Researcher: The target is nitrite reductase MB from Cotesia, or possibly one domain of it, and the binder is a 67-residue minibinder.

Target sequence: MESLWRKIWGHSNEDVVDPVTGLSGRDVRLVQSTWAKVNEDPLASGTTVMLGLFERHPEYQSHFDKFKDVPHQDLPGNKKFQAHALSVMGALNNTVDALNDVGVLEASLTALGKRHATRELTEQQFQHLKTVIVDVFRQTLGDQFTKETEEAWTKTLQVIYSYIFKGLSS

Starting binder: MSELKQMLKMLASFLKKNPDPEGKAIAKDAYNEYLLTVDFDDYDDDFGDDDEAYDLYLYVMQHMYRR

Predicted structure:
């Protein structure tokens, strides 16, 4: 079957879409190659994402008891904030590394969702985080953030999101 | 001392001795296996006022994931 598909569509396996994730090989390559640049300084990138989230949605900071009362200007130096920012980037890194293994991807993200189930996190909060992540990646990657790369990341973040939400509801 | 803090101490010691890409990959695999298998009641990444635990967490996460 796969051999017939390869003959029909030429010799590029990159166009084959994984029916479980909806990601093509090209999507995975674009995500993994651009992630390396974003993750050169994970604390800096994670800080930018979380500050961007709180700038757009100031009410979300109150959900983080560990740093809810920390003024915005003091967040980058706060150890509890730094730990959370790194947790977000670490979870993204594990996801990106596992994009070629849907079983590992599902298991790790479902487990992450379960660990957050008692914290009453909402789907809307994750959707807003996705938007901020895409915006930060657009700023960080510049010309590398082509339309194709943005589409690949958007699909990937949707997959991540669906598995996290599956864990949240269990 | 929490189970996570103990894991972080072990990972920090390992990463100090094995800072190369292979060492980082081994540390990432060990940490991810822990996260998949930990009892949810025992997992607690809120270290309260334990500055040592936060310093360990920051050290491990940066050295394990930084390319």
């Amino acid at each position: 079957m796969e051999s017939l598909w390869r003959k029909i569509w030429g010799h590029s396996n990159e166009d084959v879409v994984d029916p479980v994730t909806g990601l093509s090989g090209r999507d995975v390559r674009l995500v993994q190659s651009t992630w390396a640049k974003v993750n050169e300084d994970p604390l800096a990138s994670g800080t930018t994402v979380m500050l961007g989230l709180f700038e757009r949605h100031p009410e979300y900071q109150s959900h983080f008891d560990k740093f809810k009362d920390v003024p915005h200007q003091d967040l980058p130096g706060n150890k509890k904030f730094q730990a959370h920012a790194l947790s977000v980037m670490g979870a993204l890194n594990n996801t990106v590394d596992a994009l070629n293994d849907v079983g590992v991807l599902e298991a790790s993200l479902t487990a992450l969702g379960k660990r957050h189930a008692t914290r009453e996190l909402t789907e809307q909060q994750f959707q807003h985080l996705k938007t901020v992540i895409v915006d930060v990646f657009r700023q960080t990657l510049g010309d590398q953030f082509t339309k194709e790369t943005e589409e690949a990341w958007t699909k990937t973040l949707q997959v991540i999101y669906s598995y996290i939400f599956k864990g949240l509801s269990s | 001392m929490s189970e996570l803090k103990q894991m972080l101490k072990m990972l920090a010691s390992f990463l100090k001795k094995n800072p190369d890409p292979e060492g980082k990959a081994i540390a990432k695999d060990a940490y991810n296996e822990y996260l998949l298998t930990v009892d949810f009641d025992d997992y607690d990444d809120d270290f309260g006022d334990d500055d040592e635990a936060y310093d360990l967490y920051l050290y491990v996460m940066q050295h394990m994931y930084r390319r």

What is the site like?

Modeller: It is mostly helical. The binder's third helix lies against target Leu43, Ala83, Leu86 and Gly90, while its second helix and the following loop reach target Asn94, Asp97 and Arg115. Target Lys79 and Lys80 pair with acidic binder residues. However plausible they seem, these structures and binding effects are computed, not measured.

Researcher: What happens with binder Leu36 to Ile and Leu58 to Pro?

Modeller: Predicted binding is sharply reduced. Leu36 rests on target Ala107 and Ser108, and Leu58 on target Lys79, Gln82 and Ala83, but the mutant has no reliable pose. Proline probably disrupts the third helix, though the substitutions aren't separated. The starting sequence remains the working design.

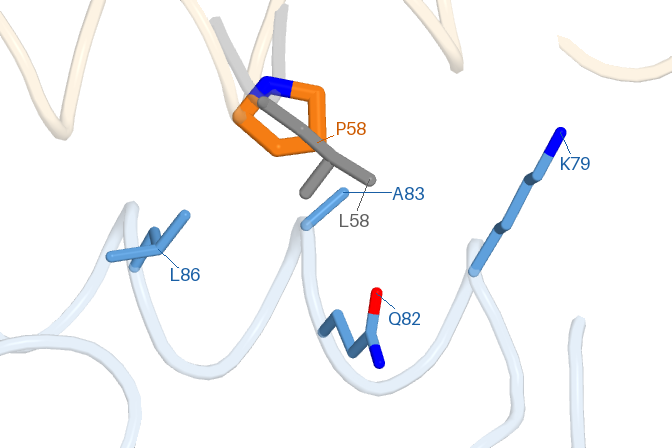
Leu58 to Pro, overlaid on the earlier pose, with the old side chain gray, the new one orange and target Lys79, Gln82, Ala83 and Leu86 blue. These views use one predicted model apiece and draw its polar contacts as dashes; some don't hold up in repeat predictions, and the text doesn't count them.

Researcher: And Leu58 to Tyr alone?

Modeller: Predicted binding is essentially unchanged. The ring trades leucine's partners for target Leu43 and Leu86, so a larger side chain seems tolerated. The substitution isn't kept.

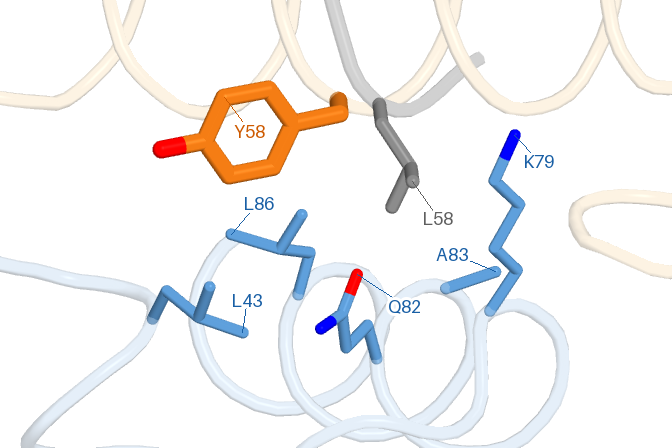
Leu58 to Tyr, with target Leu43, Lys79, Gln82, Ala83 and Leu86.

Researcher: What about Phe40 to Asp with Tyr65 to Asn?

Modeller: The modelled interaction gets weaker, and no dependable pose emerges. In the working design, Phe40 lies against target Lys114 and Arg115, while Tyr65 covers target Gly90, Asn93 and Asn94 and hydrogen-bonds to the last. Small polar replacements probably can't supply that packing, though either could be responsible.

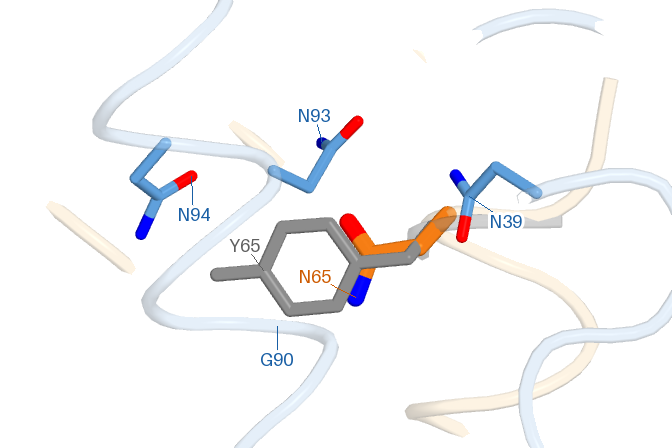
Tyr65 to Asn, with target Asn39, Gly90, Asn93 and Asn94.

Researcher: Leu35 to Gln with Gln62 to Asn?

Modeller: This mutant is predicted to bind about as well. Gln35 keeps the backbone hydrogen bond to target Arg115 but loses the packing, and the shorter Asn62 only grazes target Leu43 and Leu86. New loop contacts may compensate. Neither substitution is retained.

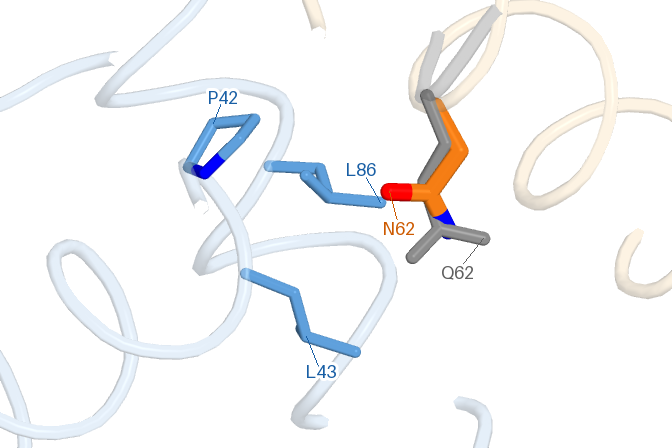
Gln62 to Asn, with target Pro42, Leu43 and Leu86.

Researcher: What does Asp29 to Asn do?

Modeller: Predicted binding is greatly improved, and this becomes the working design. Neither residue holds a lasting target contact, so direct contacts don't explain it. Elsewhere, binder Asp45 gains target Ala83 and His84, while binder Tyr43 leaves target Arg115. Removing a negative charge may ease repulsion from target Asp97, the partner of neighbouring binder Lys28, but that is conjecture.

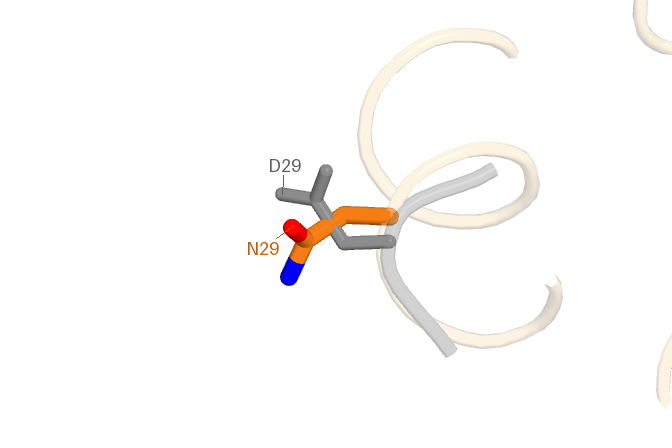
Asp29 to Asn, with no target residue near enough to draw.

Researcher: How about Leu58 to Met with Arg67 to Lys?

Modeller: The mutant is predicted to bind worse. Met58 keeps target Gln82 but shifts from Lys79 and Ala83 to Leu43 and Leu86; binder position 67 stays marginal. Tyrosine shifts similarly without a predicted cost, so the lost salt bridge between binder Asp51 and target Lys79 may matter more.

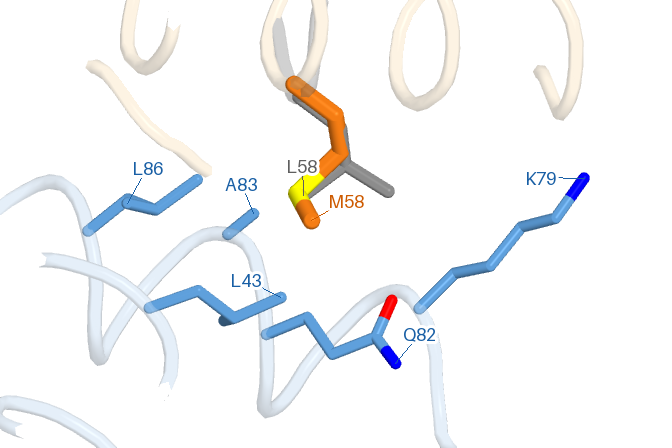
Leu58 to Met, with target Leu43, Lys79, Gln82, Ala83 and Leu86.

Researcher: And binder Tyr43 to Ala with Tyr54 to Arg?

Modeller: The modelled interaction gets much weaker. Ala43 scarcely reaches target Arg119, where the tyrosine packs. Arg54 gives up target Ala83 and brings positive charge beside target Lys80, and the binder's salt bridges to Lys79 and Lys80 from Asp51 and Asp49 disappear. Repulsion plausibly contributes, alongside the loss of the rings.

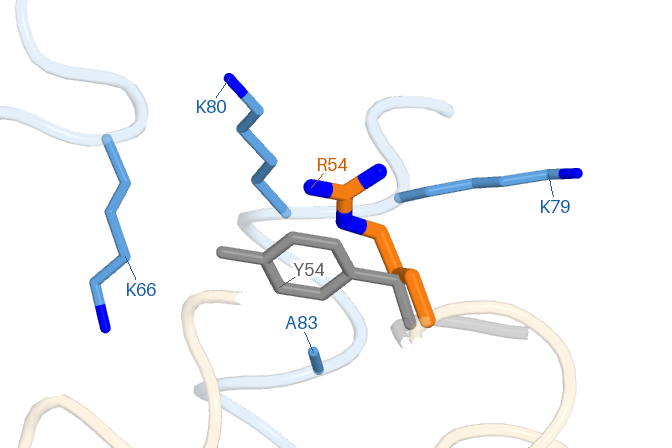
Tyr54 to Arg, with target Lys66, Lys79, Lys80 and Ala83.

Researcher: Phe40 to Trp with Asp44 to Gln?

Modeller: Predicted binding hardly moves. Trp40 leans on target Arg115 as phenylalanine does, and Gln44 preserves the hydrogen bond to target Ser87, which apparently needs no charge. The working design stays.

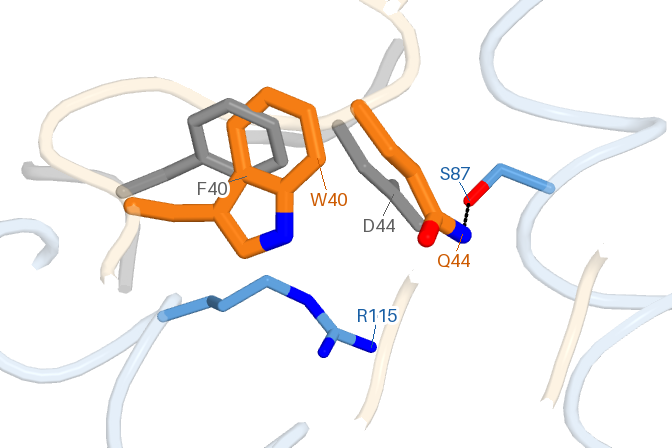
Phe40 to Trp and Asp44 to Gln, with target Ser87 and Arg115.

Researcher: What about Asp44 to Glu with Gly48 to Ala?

Modeller: Predicted binding is reduced. Glu44 exchanges target Ser87 for hydrogen bonds with target Lys66 and His84, and binder Asp45 loses target Ala83 and His84. Ala48 lacks glycine's backbone hydrogen bond to target Lys80. The loop may need glycine's flexibility, although this pair can't establish that.

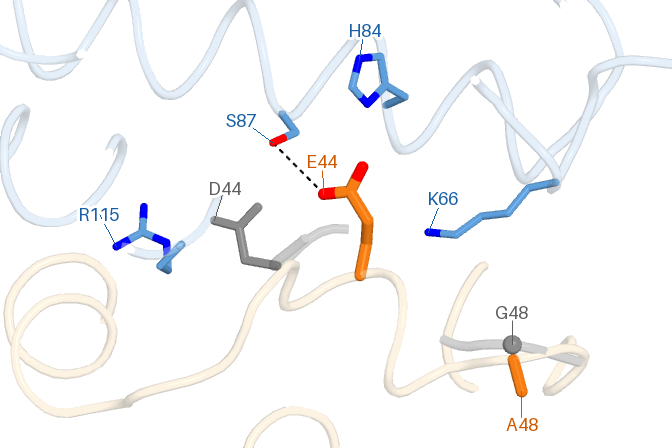
Asp44 to Glu and Gly48 to Ala, with target Lys66, His84, Ser87 and Arg115.

Researcher: Leu36 to Tyr with Tyr54 to Phe?

Modeller: This one is predicted to bind far worse, without a trustworthy pose. Leu36 normally meets target Ser108, where a ring might be too bulky. Tyr54 packs against target Lys80 and Ala83, and phenylalanine removes only its hydroxyl. Their separate effects are unknown.

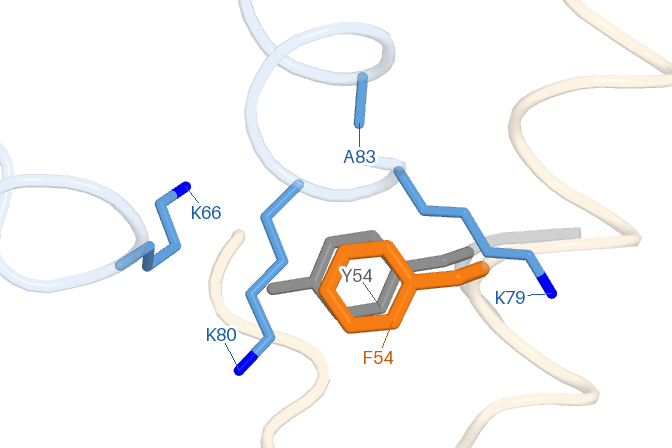
Tyr54 to Phe, with target Lys66, Lys79, Lys80 and Ala83.

Researcher: What if Tyr54 to Phe comes with Leu58 to Val?

Modeller: Predicted binding is again sharply reduced. Phe54 retains tyrosine's partners, while the smaller Val58 keeps target Gln82 and adds Leu86 but loses Lys79 and Ala83. Binder Asp45 also leaves target Ala83 and His84. Valine may underfill the space, or the missing hydroxyl may matter.

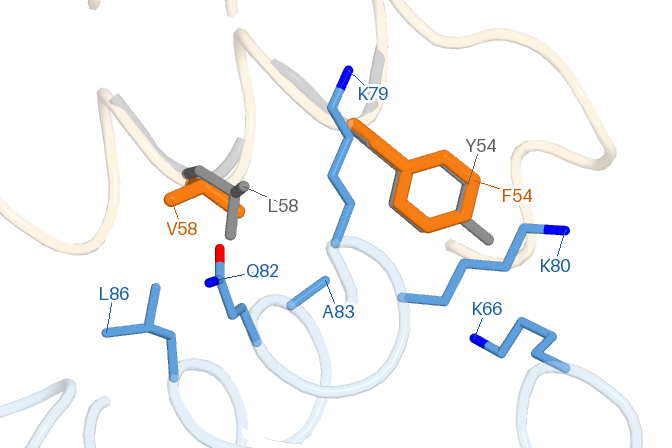
Leu58 to Val and Tyr54 to Phe, with target Lys79, Lys80, Gln82, Ala83 and Leu86.

Researcher: And Asp42 to Gln with Leu58 to Ile?

Modeller: The modelled interaction gets stronger, and both substitutions enter the working design. Ile58 keeps leucine's partners and adds target Leu86, while binder Gln62 gains hydrogen bonds to target Asp41 and the backbone of target Leu43. Binder position 42 only brushes target Arg115, before and after. Fuller hydrophobic packing is a reasonable explanation, but losing the charge could also help.

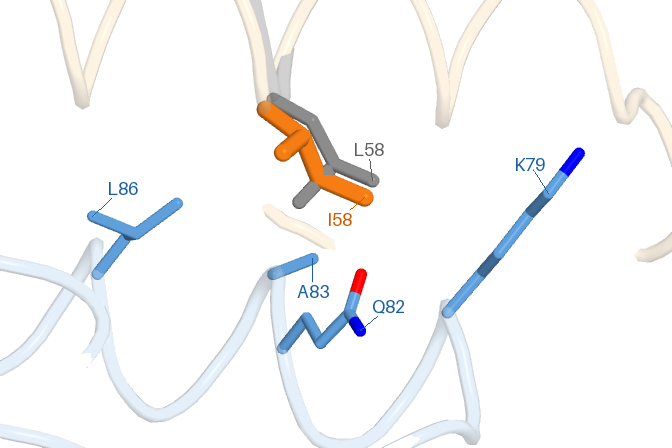
Leu58 to Ile, with target Lys79, Gln82, Ala83 and Leu86.

Researcher: Val38 to Ile with Phe40 to Tyr?

Modeller: Predicted binding is about the same. Ile38 just reaches target Arg115, and Tyr40 settles against target Lys114, where Phe40 now only skims Arg115. Losing the salt bridge from binder Lys28 to target Asp97 may offset this. Neither is kept.

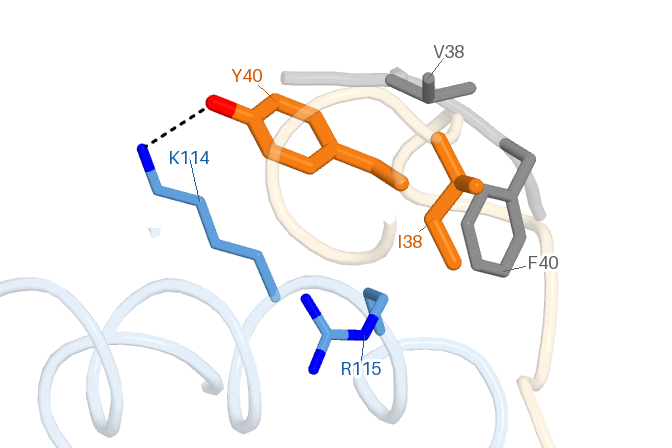
Phe40 to Tyr and Val38 to Ile, with the old binder overlaid on the new pose, beside target Lys114 and Arg115.

Researcher: And Phe40 to Tyr by itself?

Modeller: Predicted binding is still unchanged, so it isn't adopted. Tyr40 contacts both target Lys114 and Arg115, showing that added contact needn't bring a predicted gain.

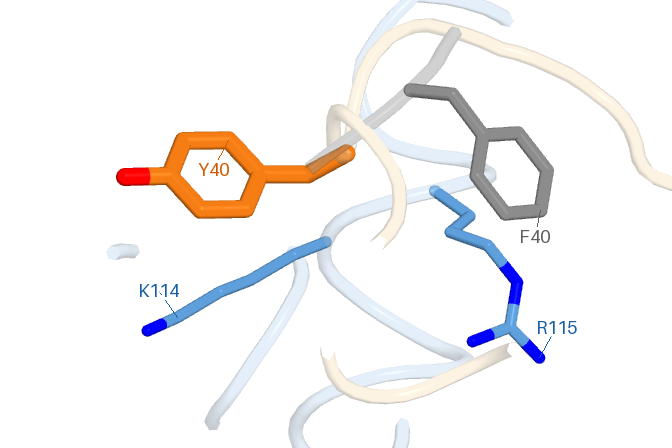
Phe40 to Tyr, with the old binder overlaid on the new pose, beside target Lys114 and Arg115.

Researcher: Val38 to Ile with Gln62 to His?

Modeller: The modelled interaction is about as strong as before. Ile38, like valine, makes no persistent contact. His62 keeps the hydrogen bond to target Leu43's backbone and replaces the one to target Asp41 with packing, apparently an even trade. The working design stands.

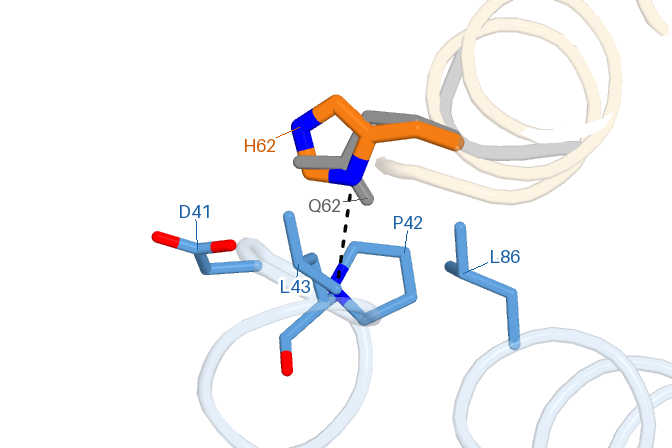
Gln62 to His, with target Asp41, Pro42, Leu43 and Leu86.

Researcher: What about Phe40 to Leu with Arg67 to His?

Modeller: This mutant is predicted to bind better and becomes the working design. Leu40 lies along target Lys114 and Arg115, whose long side chains offer nonpolar surface. His67 keeps target Ala36 and the backbone hydrogen bond with Asn39, but releases target Glu40. Binder Leu36 and Tyr43 gain packing as binder Asp45 loses target His84 and Ser87. Leucine may seat this region better, though neither substitution is isolated.

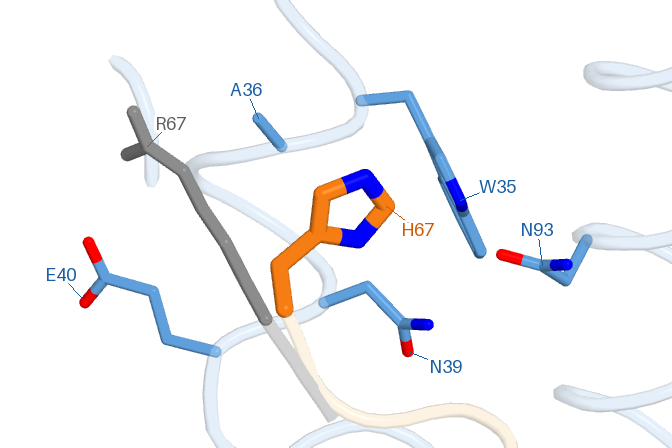
Arg67 to His, with target Trp35, Ala36, Asn39, Glu40 and Asn93.

Researcher: And Tyr54 to Phe with Asp55 to Glu?

Modeller: Predicted binding is greatly reduced, with no credible pose. In the working design, Tyr54 spans target Lys79, Lys80 and Ala83, and Asp55 pairs with Lys79. Glutamate keeps the charge but might misplace it. Every Phe54 mutant fares badly, which implicates the hydroxyl, though each carries another substitution.

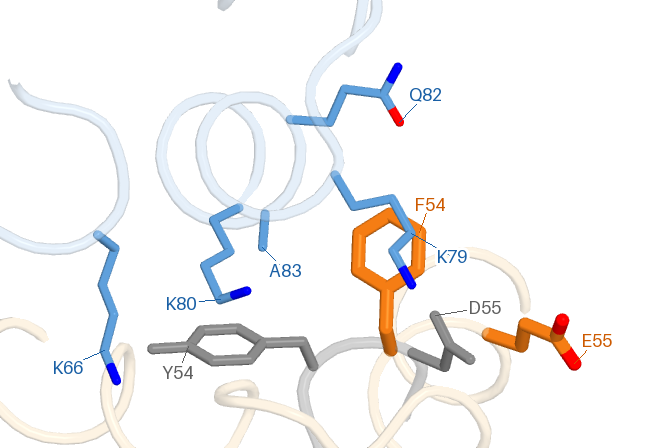
Tyr54 to Phe and Asp55 to Glu, with target Lys66, Lys79, Lys80, Gln82 and Ala83.

Researcher: Which design is best overall?

Modeller: The one carrying Asp29 to Asn, Phe40 to Leu, Asp42 to Gln, Leu58 to Ile and Arg67 to His. It has a confidently modelled interface and is predicted to bind far better than the start.

Final binder: MSELKQMLKMLASFLKKNPDPEGKAIAKNAYNEYLLTVDLDQYDDDFGDDDEAYDLYIYVMQHMYRH

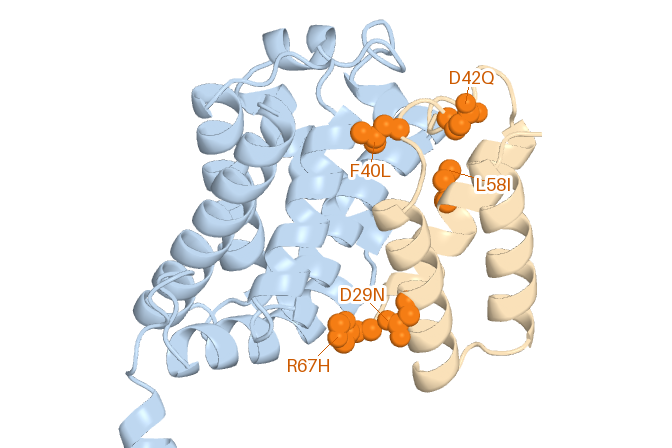
The final complex, with the target pale blue, the binder pale orange and side chains differing from the start as orange spheres.

Researcher: So what does this target want from a binder?

Modeller: The predictions favor a packed third helix: binder Tyr54, Tyr57, Ile58 and Met61 across target Lys79 to Leu86, glutamine or histidine at binder position 62 by target Leu43, and Tyr65 over target Gly90 and Asn94. Binder Leu35, Leu40 and Tyr43 supply nonpolar surface for target Arg115.

They favor neutral Asn29 on the binder, with charges where they find partners: binder Lys28 with target Asp97, binder Asp55 with target Lys79, and binder Asp45 with target Lys66 and Arg119. On the less certain evidence of paired substitutions, they disfavor proline or valine at binder position 58, small polar residues at 40 and 65, and replacing binder Leu36, Gly48 or Tyr54, including with a positive charge beside target Lys80.